# Design review: a nanobody against a Psychrobacter YezG family protein

The target is a YezG family immunity protein from Psychrobacter.

Target sequence: MSASKVKEIQQQIAYWIFEHAPRNWSKCCIYMELLLIDGDMDNSWTTVWFDSNNKEMIDIEISALNESNMKELFVDLNNVIAEIDDRWTTCKMKVTSDGKYNFDFGYDRPPRLKWETADDLLYHPDYENF

Starting nanobody, numbered sequentially along the chain: EVQLVESGGGQVETGGSLRLSCQASGSVRSIQQNAWFRQRPGKEREFVATIWADTGKTTYGSSVKGRFTISRDNAKSTVYLQMNSLKPEDTAVYYCYARRGRYDSWGQGTQVTVSS

A model of the two together, with the target as the first chain:
Amino acid sequence: MSASKVKEIQQQIAYWIFEHAPRNWSKCCIYMELLLIDGDMDNSWTTVWFDSNNKEMIDIEISALNESNMKELFVDLNNVIAEIDDRWTTCKMKVTSDGKYNFDFGYDRPPRLKWETADDLLYHPDYENF
Amino acid sequence: EVQLVESGGGQVETGGSLRLSCQASGSVRSIQQNAWFRQRPGKEREFVATIWADTGKTTYGSSVKGRFTISRDNAKSTVYLQMNSLKPEDTAVYYCYARRGRYDSWGQGTQVTVSS
Repeated sequence: MSASKVKEIQQQIAYWIFEHAPRNWSKCCIYMELLLIDGDMDNSWTTVWFDSNNKEMIDIEISALNESNMKELFVDLNNVIAEIDDRWTTCKMKVTSDGKYNFDFGYDRPPRLKWETADDLLYHPDYENF
Repeated sequence: EVQLVESGGGQVETGGSLRLSCQASGSVRSIQQNAWFRQRPGKEREFVATIWADTGKTTYGSSVKGRFTISRDNAKSTVYLQMNSLKPEDTAVYYCYARRGRYDSWGQGTQVTVSS
């Protein structure tokens, strides 16, 4: 599996974000946890949108089905990368309205999916600094 | 925004059963995950059960696995916790939880008391 497939999936995720972006957005940050257990991919994610004044937007309504479609692209990305490198367990993705995007992968224990305390289940990274 | 209202708490004898309900309102279609947490007297809040909105997959805390069942009725926007084989150590305030993006919504809590 080639590096071009990784790039294609990353572009598909970015396109999904542009397709679902609320009016007057400037930045979207996605925190994704994925953990493969016995052939099943467990997941937990959070999407945060910022407006043109860099203020967090609230009450953005994207249906669970539509967000599940976006999550499946991250699952595809996870599986394709695992064919050529280590399987990531966390991802911090940033997309800006000018079309730039970045994926930052982590490989440590994902807090929500491999929680040790109840507070781990509620974990949030610093979205403003992705 | 999502509002959550629990019901179904009460007093029950050891070995008994209760069913908790959590009615959601507001932006319910954007809920990604529902869960139950509890706080026992003098203890920190602990995880009980969770259900994922997209797959229906469930996960349980080790102290309740095999005895408690979380389920969801999408048509009624309601999440349930069926609690069987109750023990005195299950005595706690039970909180319904929903995650919608970055926002955590909590119910007011409902008391469950298991008498010996």

All structures and effects on binding here are computed predictions, not measurements.

## 1. W52→S + K57→R

In the binder's CDR2, W52 rests against target N43 and S44, and K57 forms a salt bridge with target D42. The bottom line is improved predicted binding, and this design becomes the incumbent.

S52 has no stable partner, while R57 keeps the bridge and also packs against D42. Arginine's broader charged group may suit that site, but neither mutation is tested alone.

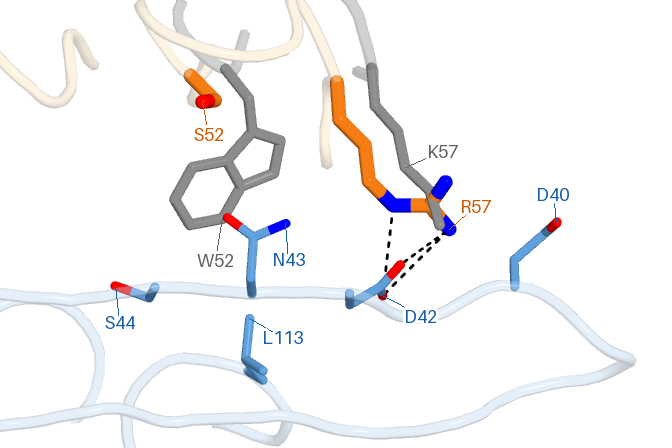
W52→S + K57→R near target D42, N43 and S44, with old side chains gray, new ones orange and target residues blue. Throughout, dashed lines are the polar contacts of just the one model drawn; only those that persist from model to model count as bonds in the text.

## 2. R29→N + Y103→K

R29 in CDR1 pairs with target E61, while Y103 in CDR3 hydrogen-bonds to target E56 and lies against it and I58. The predicted consequence for complex formation is a loss, so the incumbent stays.

N29 only grazes the target, and K103 retains just the I58 contact. Lysine forms no bridge to E56, which suggests that opposite charge alone cannot replace the tyrosine's fit.

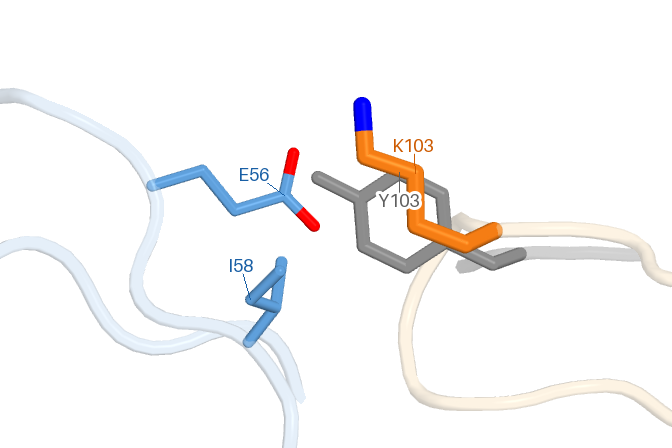
Y103→K beside target E56 and I58.

## 3. R29→F

This mutation replaces only the arginine that bridges to target E61. Following it, modelled binding is essentially unaltered, and it is not kept.

F29 just brushes target A64, so the bridge appears dispensable.

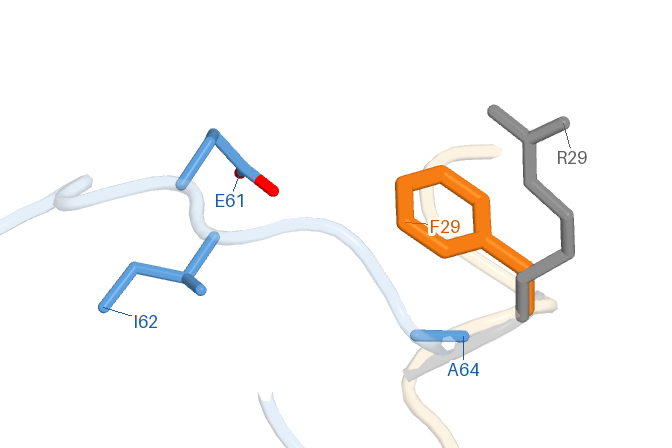
R29→F near target E61, I62 and A64, with the old binder laid onto the new pose.

## 4. Q32→N + G101→A + R102→I

Binder Q32 and G101 lightly touch the target around T46 and T47. R102 packs against target V48, E56 and Y127, with a salt bridge to E56 and a backbone hydrogen bond to H124. Together the mutations seem to hurt predicted binding and are dropped.

N32 loses contact, A101 makes little, and I102 touches only E56. Losing the arginine's network is a plausible cause, though it is not isolated.

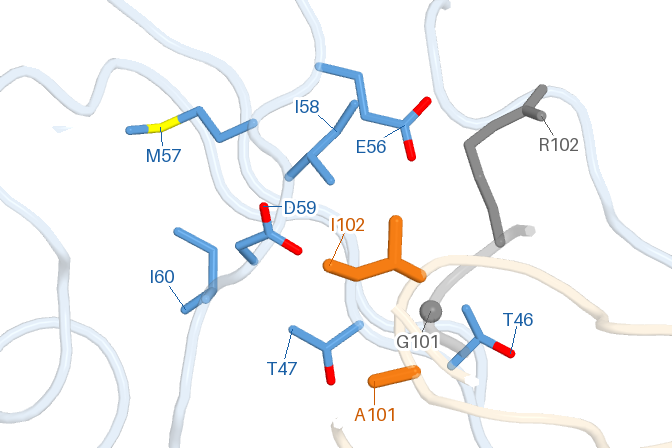
G101→A + R102→I near target T46, T47 and E56.

## 5. R99→L

R99 in CDR3 lies against target H124 and the like-charged R112, and hydrogen-bonds to the backbone of target L121. Set against the incumbent, the variant is predicted to be a much weaker binder and is discarded.

No reliable pose emerges, so contacts cannot explain the result. Leucine removes the repulsion but may lack the reach or flat face this site needs.

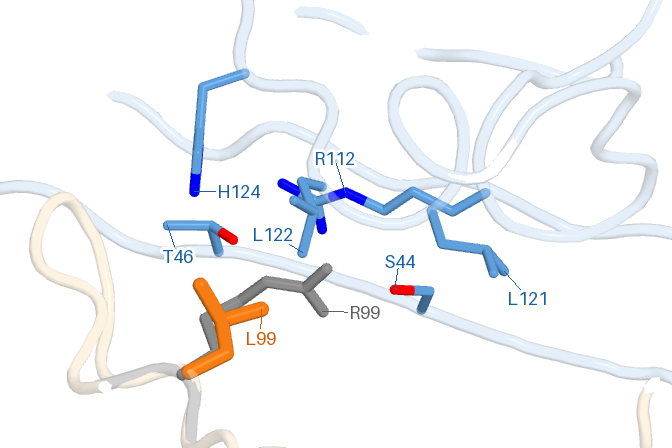
R99→L laid onto the earlier design's pose, near target R112, L121 and H124.

## 6. T55→S

T55 in CDR2 sits in faint contact with target N43 and K71. With serine there, binding is expected to stay flat, and the incumbent stands.

S55 holds no steady contact, suggesting that the threonine's methyl group adds little.

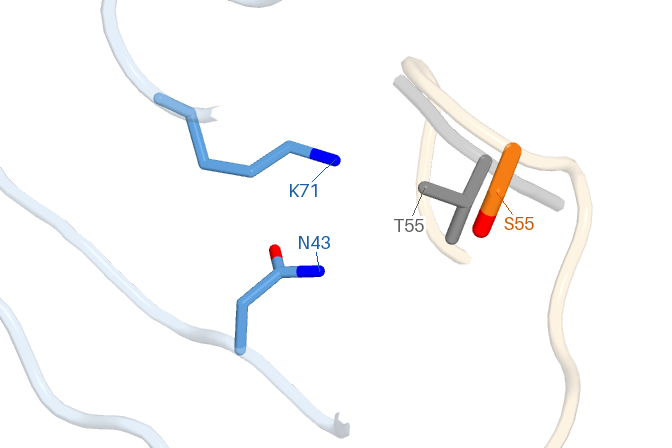
T55→S beside target N43 and K71.

## 7. T55→K

The same threonine, skimming target N43 and K71, now becomes lysine. On balance, predicted binding is unaffected, so T55 stays.

K55 reaches target E72 for a salt bridge, but binder S27 and R99 each lose a contact. These changes may cancel, or the bridge may simply be worth little.

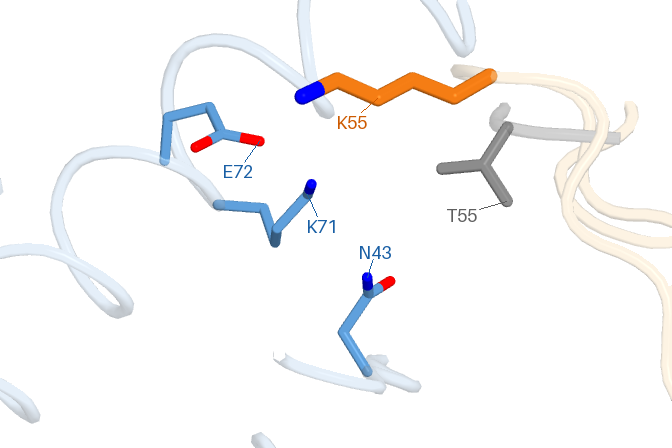
T55→K near target N43, K71 and E72.

## 8. R29→K + Y103→D + D104→M

Binder R29 bridges to target E61, Y103 engages target E56 and I58, and D104 grazes target H124. The computed effect on complex formation is a loss, and none of the three is kept.

K29 finds no partner, M104 packs against target L122, and D103 puts a negative charge next to E56. That repulsion probably contributes, although binder R99 also rearranges its contacts.

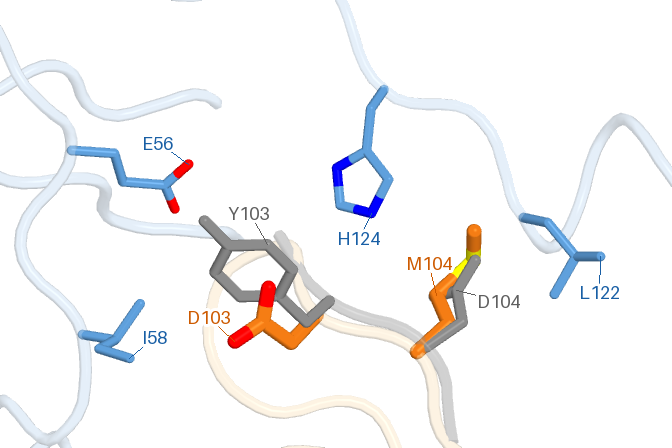
Y103→D + D104→M near target E56, I58, L122 and H124.

## 9. S27→G + Y97→V

S27 in CDR1 hydrogen-bonds to target D59, and Y97 in CDR3 covers target L122. Following these mutations, predicted binding is sharply reduced, and the incumbent holds.

Neither new residue keeps a stable contact, and binder F37 also leaves L122. Uncovering that leucine is the likelier cause, since design 7 loses the S27 bond without evident cost.

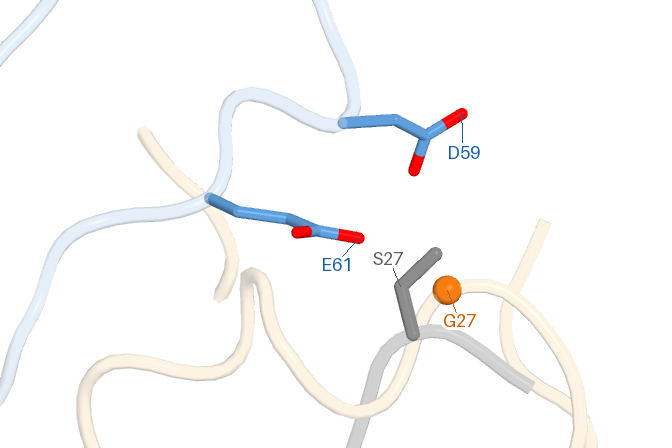
S27→G beside target D59 and E61.

## 10. S27→T + R99→I + R102→W

Binder S27 bonds to target D59, R99 meets target R112 and H124, and R102 bridges to target E56. The combination seems to hurt modelled binding badly and is set aside.

The binder cannot be placed with confidence, leaving no contacts to interpret. The resemblance to design 5 suggests that an aliphatic residue at 99 is part of the trouble.

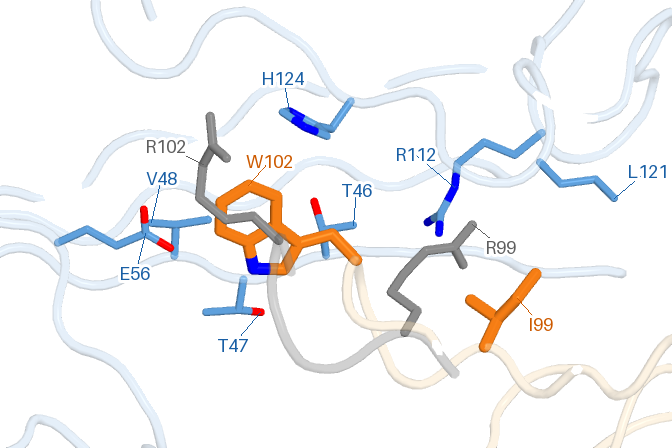
R99→I + R102→W with target V48, E56, R112 and H124.

## 11. R99→V + Y103→V

Valines replace binder R99, against target R112 and H124, and Y103, against target E56 and I58. Compared with the incumbent, this variant is a far weaker predicted binder and goes no further.

The pose shifts, V99 scarcely reaches H124, and V103 keeps only I58. Both valines are probably too short for their sites, though their effects cannot be separated.

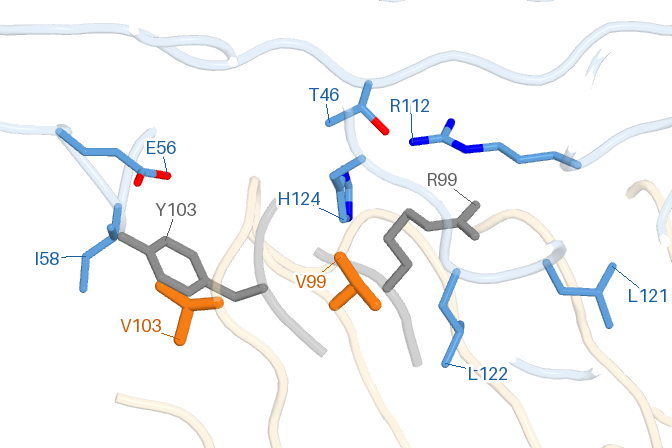
R99→V + Y103→V near target E56, I58, R112 and H124.

## 12. G56→D + T58→E + R100→L

Binder G56 and T58 have no regular partners, while R100 forms a salt bridge with target D59. If all three are mutated, binding is predicted to stay level, so the incumbent remains.

None of the new residues engages the target steadily. The D59 bridge looks expendable, although new contacts from binder D54, R57 and T59 may compensate.

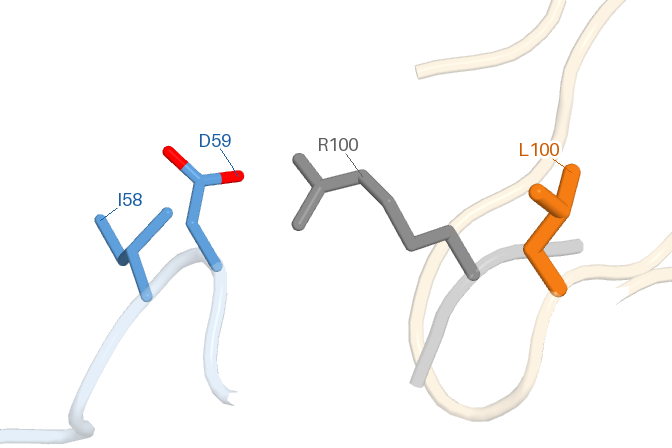
R100→L beside target I58 and D59.

## 13. D54→P + R100→Q + R102→Y

Binder D54, R100 and R102 form salt bridges with target K71, D59 and E56 respectively, and D54 also touches target W45. The net result is poorer predicted binding, and the design is dropped.

In a shifted pose, P54 and Q100 make little or no contact. Y102 hydrogen-bonds to E56 and packs against target V48 and I58, which perhaps cannot offset losing all these charge pairs at once.

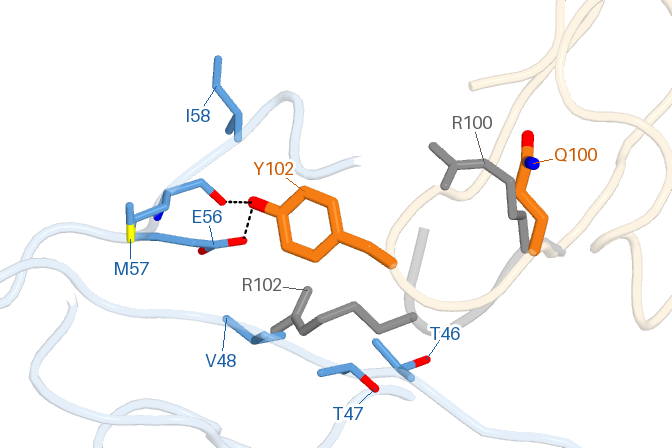
R100→Q + R102→Y near target V48, E56 and I58, with the old binder laid onto the new pose.

## 14. R99→F

Phenylalanine replaces the arginine that lies against target R112 and H124 and bonds to the backbone of target L121. The predicted consequence is a large gain in binding, making this the incumbent.

F99 keeps the packing on R112 and H124 without the like charge. Binder Q32, F47 and T50 gain contacts with target W45, A118 and L121 respectively. Leucine also removes the charge yet fares badly, so the flat aromatic ring probably matters: such rings can stack on both arginine and histidine.

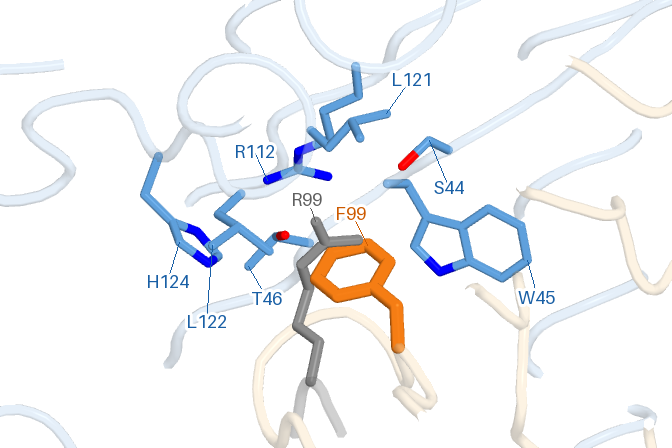
R99→F among target T46, R112, L121 and H124.

## 15. R29→F + Q33→F + T58→Q

Binder R29 now only skims target A64, and Q33 and T58 have no lasting contacts. Following these mutations, predicted binding is enhanced, and all three are carried forward.

F33 packs against target L121, F29 still just brushes A64, and Q58 stays free. Binder Q32 gains a hydrogen bond to target S44. Extra burial of L121 by F33 is the most plausible explanation, though no variant isolates it.

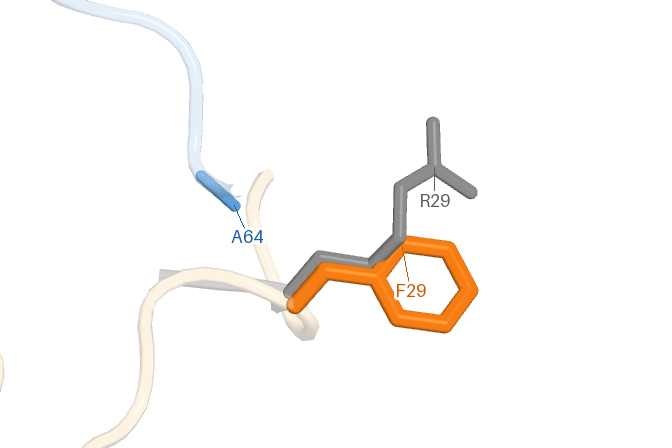
R29→F beside target A64.

## 16. D54→S

Binder D54 now hydrogen-bonds to target N43 and bridges to target K71. With serine in its place, binding is expected to hold steady, and the incumbent is retained.

S54 keeps the N43 bond, and binder S52 gains one to target D42. A small polar residue seems sufficient here.

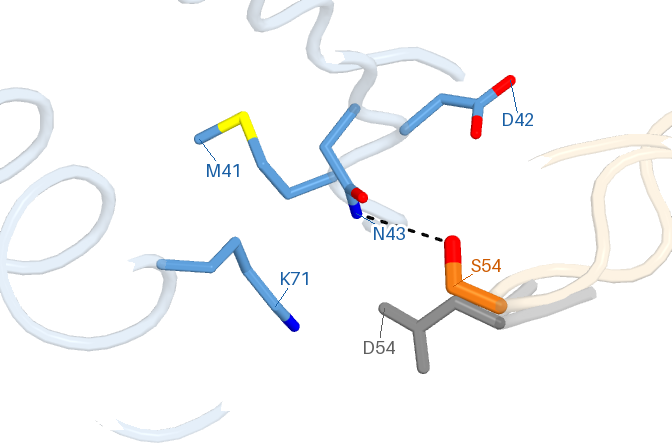
D54→S near target D42, N43 and K71.

## 17. R57→Y + G101→V

Binder R57 packs against target I37 and bridges to target D42, while the backbone of G101 bonds to target T46. The pair seems to hurt predicted binding severely and is not adopted.

Y57 keeps I37 but loses D42, and V101 preserves the backbone bond. The lost bridge is the visible suspect, but valine could also strain a loop position that suits glycine.

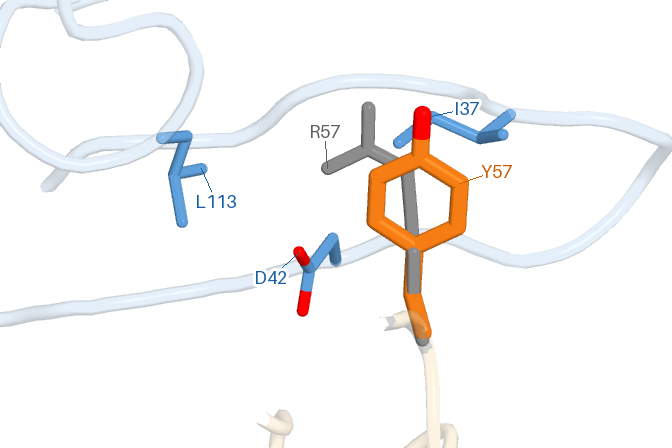
R57→Y near target I37, D42 and L113.

## What this target wants

The best design overall is design 15, which carries R29→F + Q33→F + W52→S + K57→R + T58→Q + R99→F. It is predicted to bind far better than the start, with a confidently modelled interface.

Final sequence: EVQLVESGGGQVETGGSLRLSCQASGSVFSIQFNAWFRQRPGKEREFVATISADTGRQTYGSSVKGRFTISRDNAKSTVYLQMNSLKPEDTAVYYCYAFRGRYDSWGQGTQVTVSS

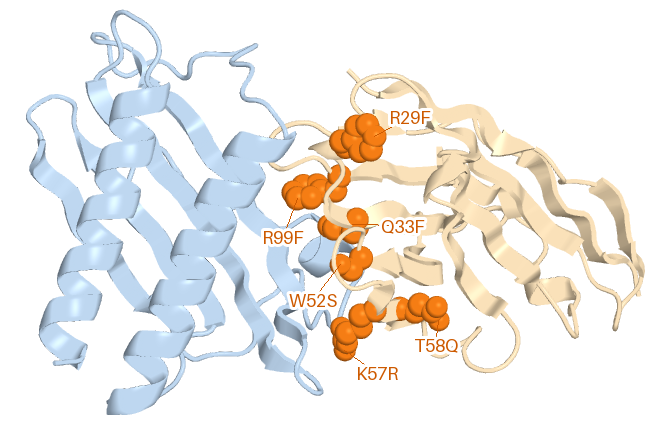
The final complex, with the target pale blue, the binder pale orange and side chains that differ from the start as orange spheres.

The predictions most clearly favor an aromatic ring at binder position 99, against target R112 and H124. They also favor covering the target's hydrophobic W115, A118, L121 and L122 with binder F33, F47 and Y97. On evidence from combined mutations, they favor arginines at 57 and 102, facing target D42 and E56, along with glycine at 101 and tyrosine at 103.

Binder positions 29, 55 and 58 look tolerant, and salt bridges to target E61, K71 or E72 appear to add little. The predictions argue against aliphatic residues at 99 and, less directly, against shrinking Y97, placing an acid near target E56 or giving up the bridge to target D42.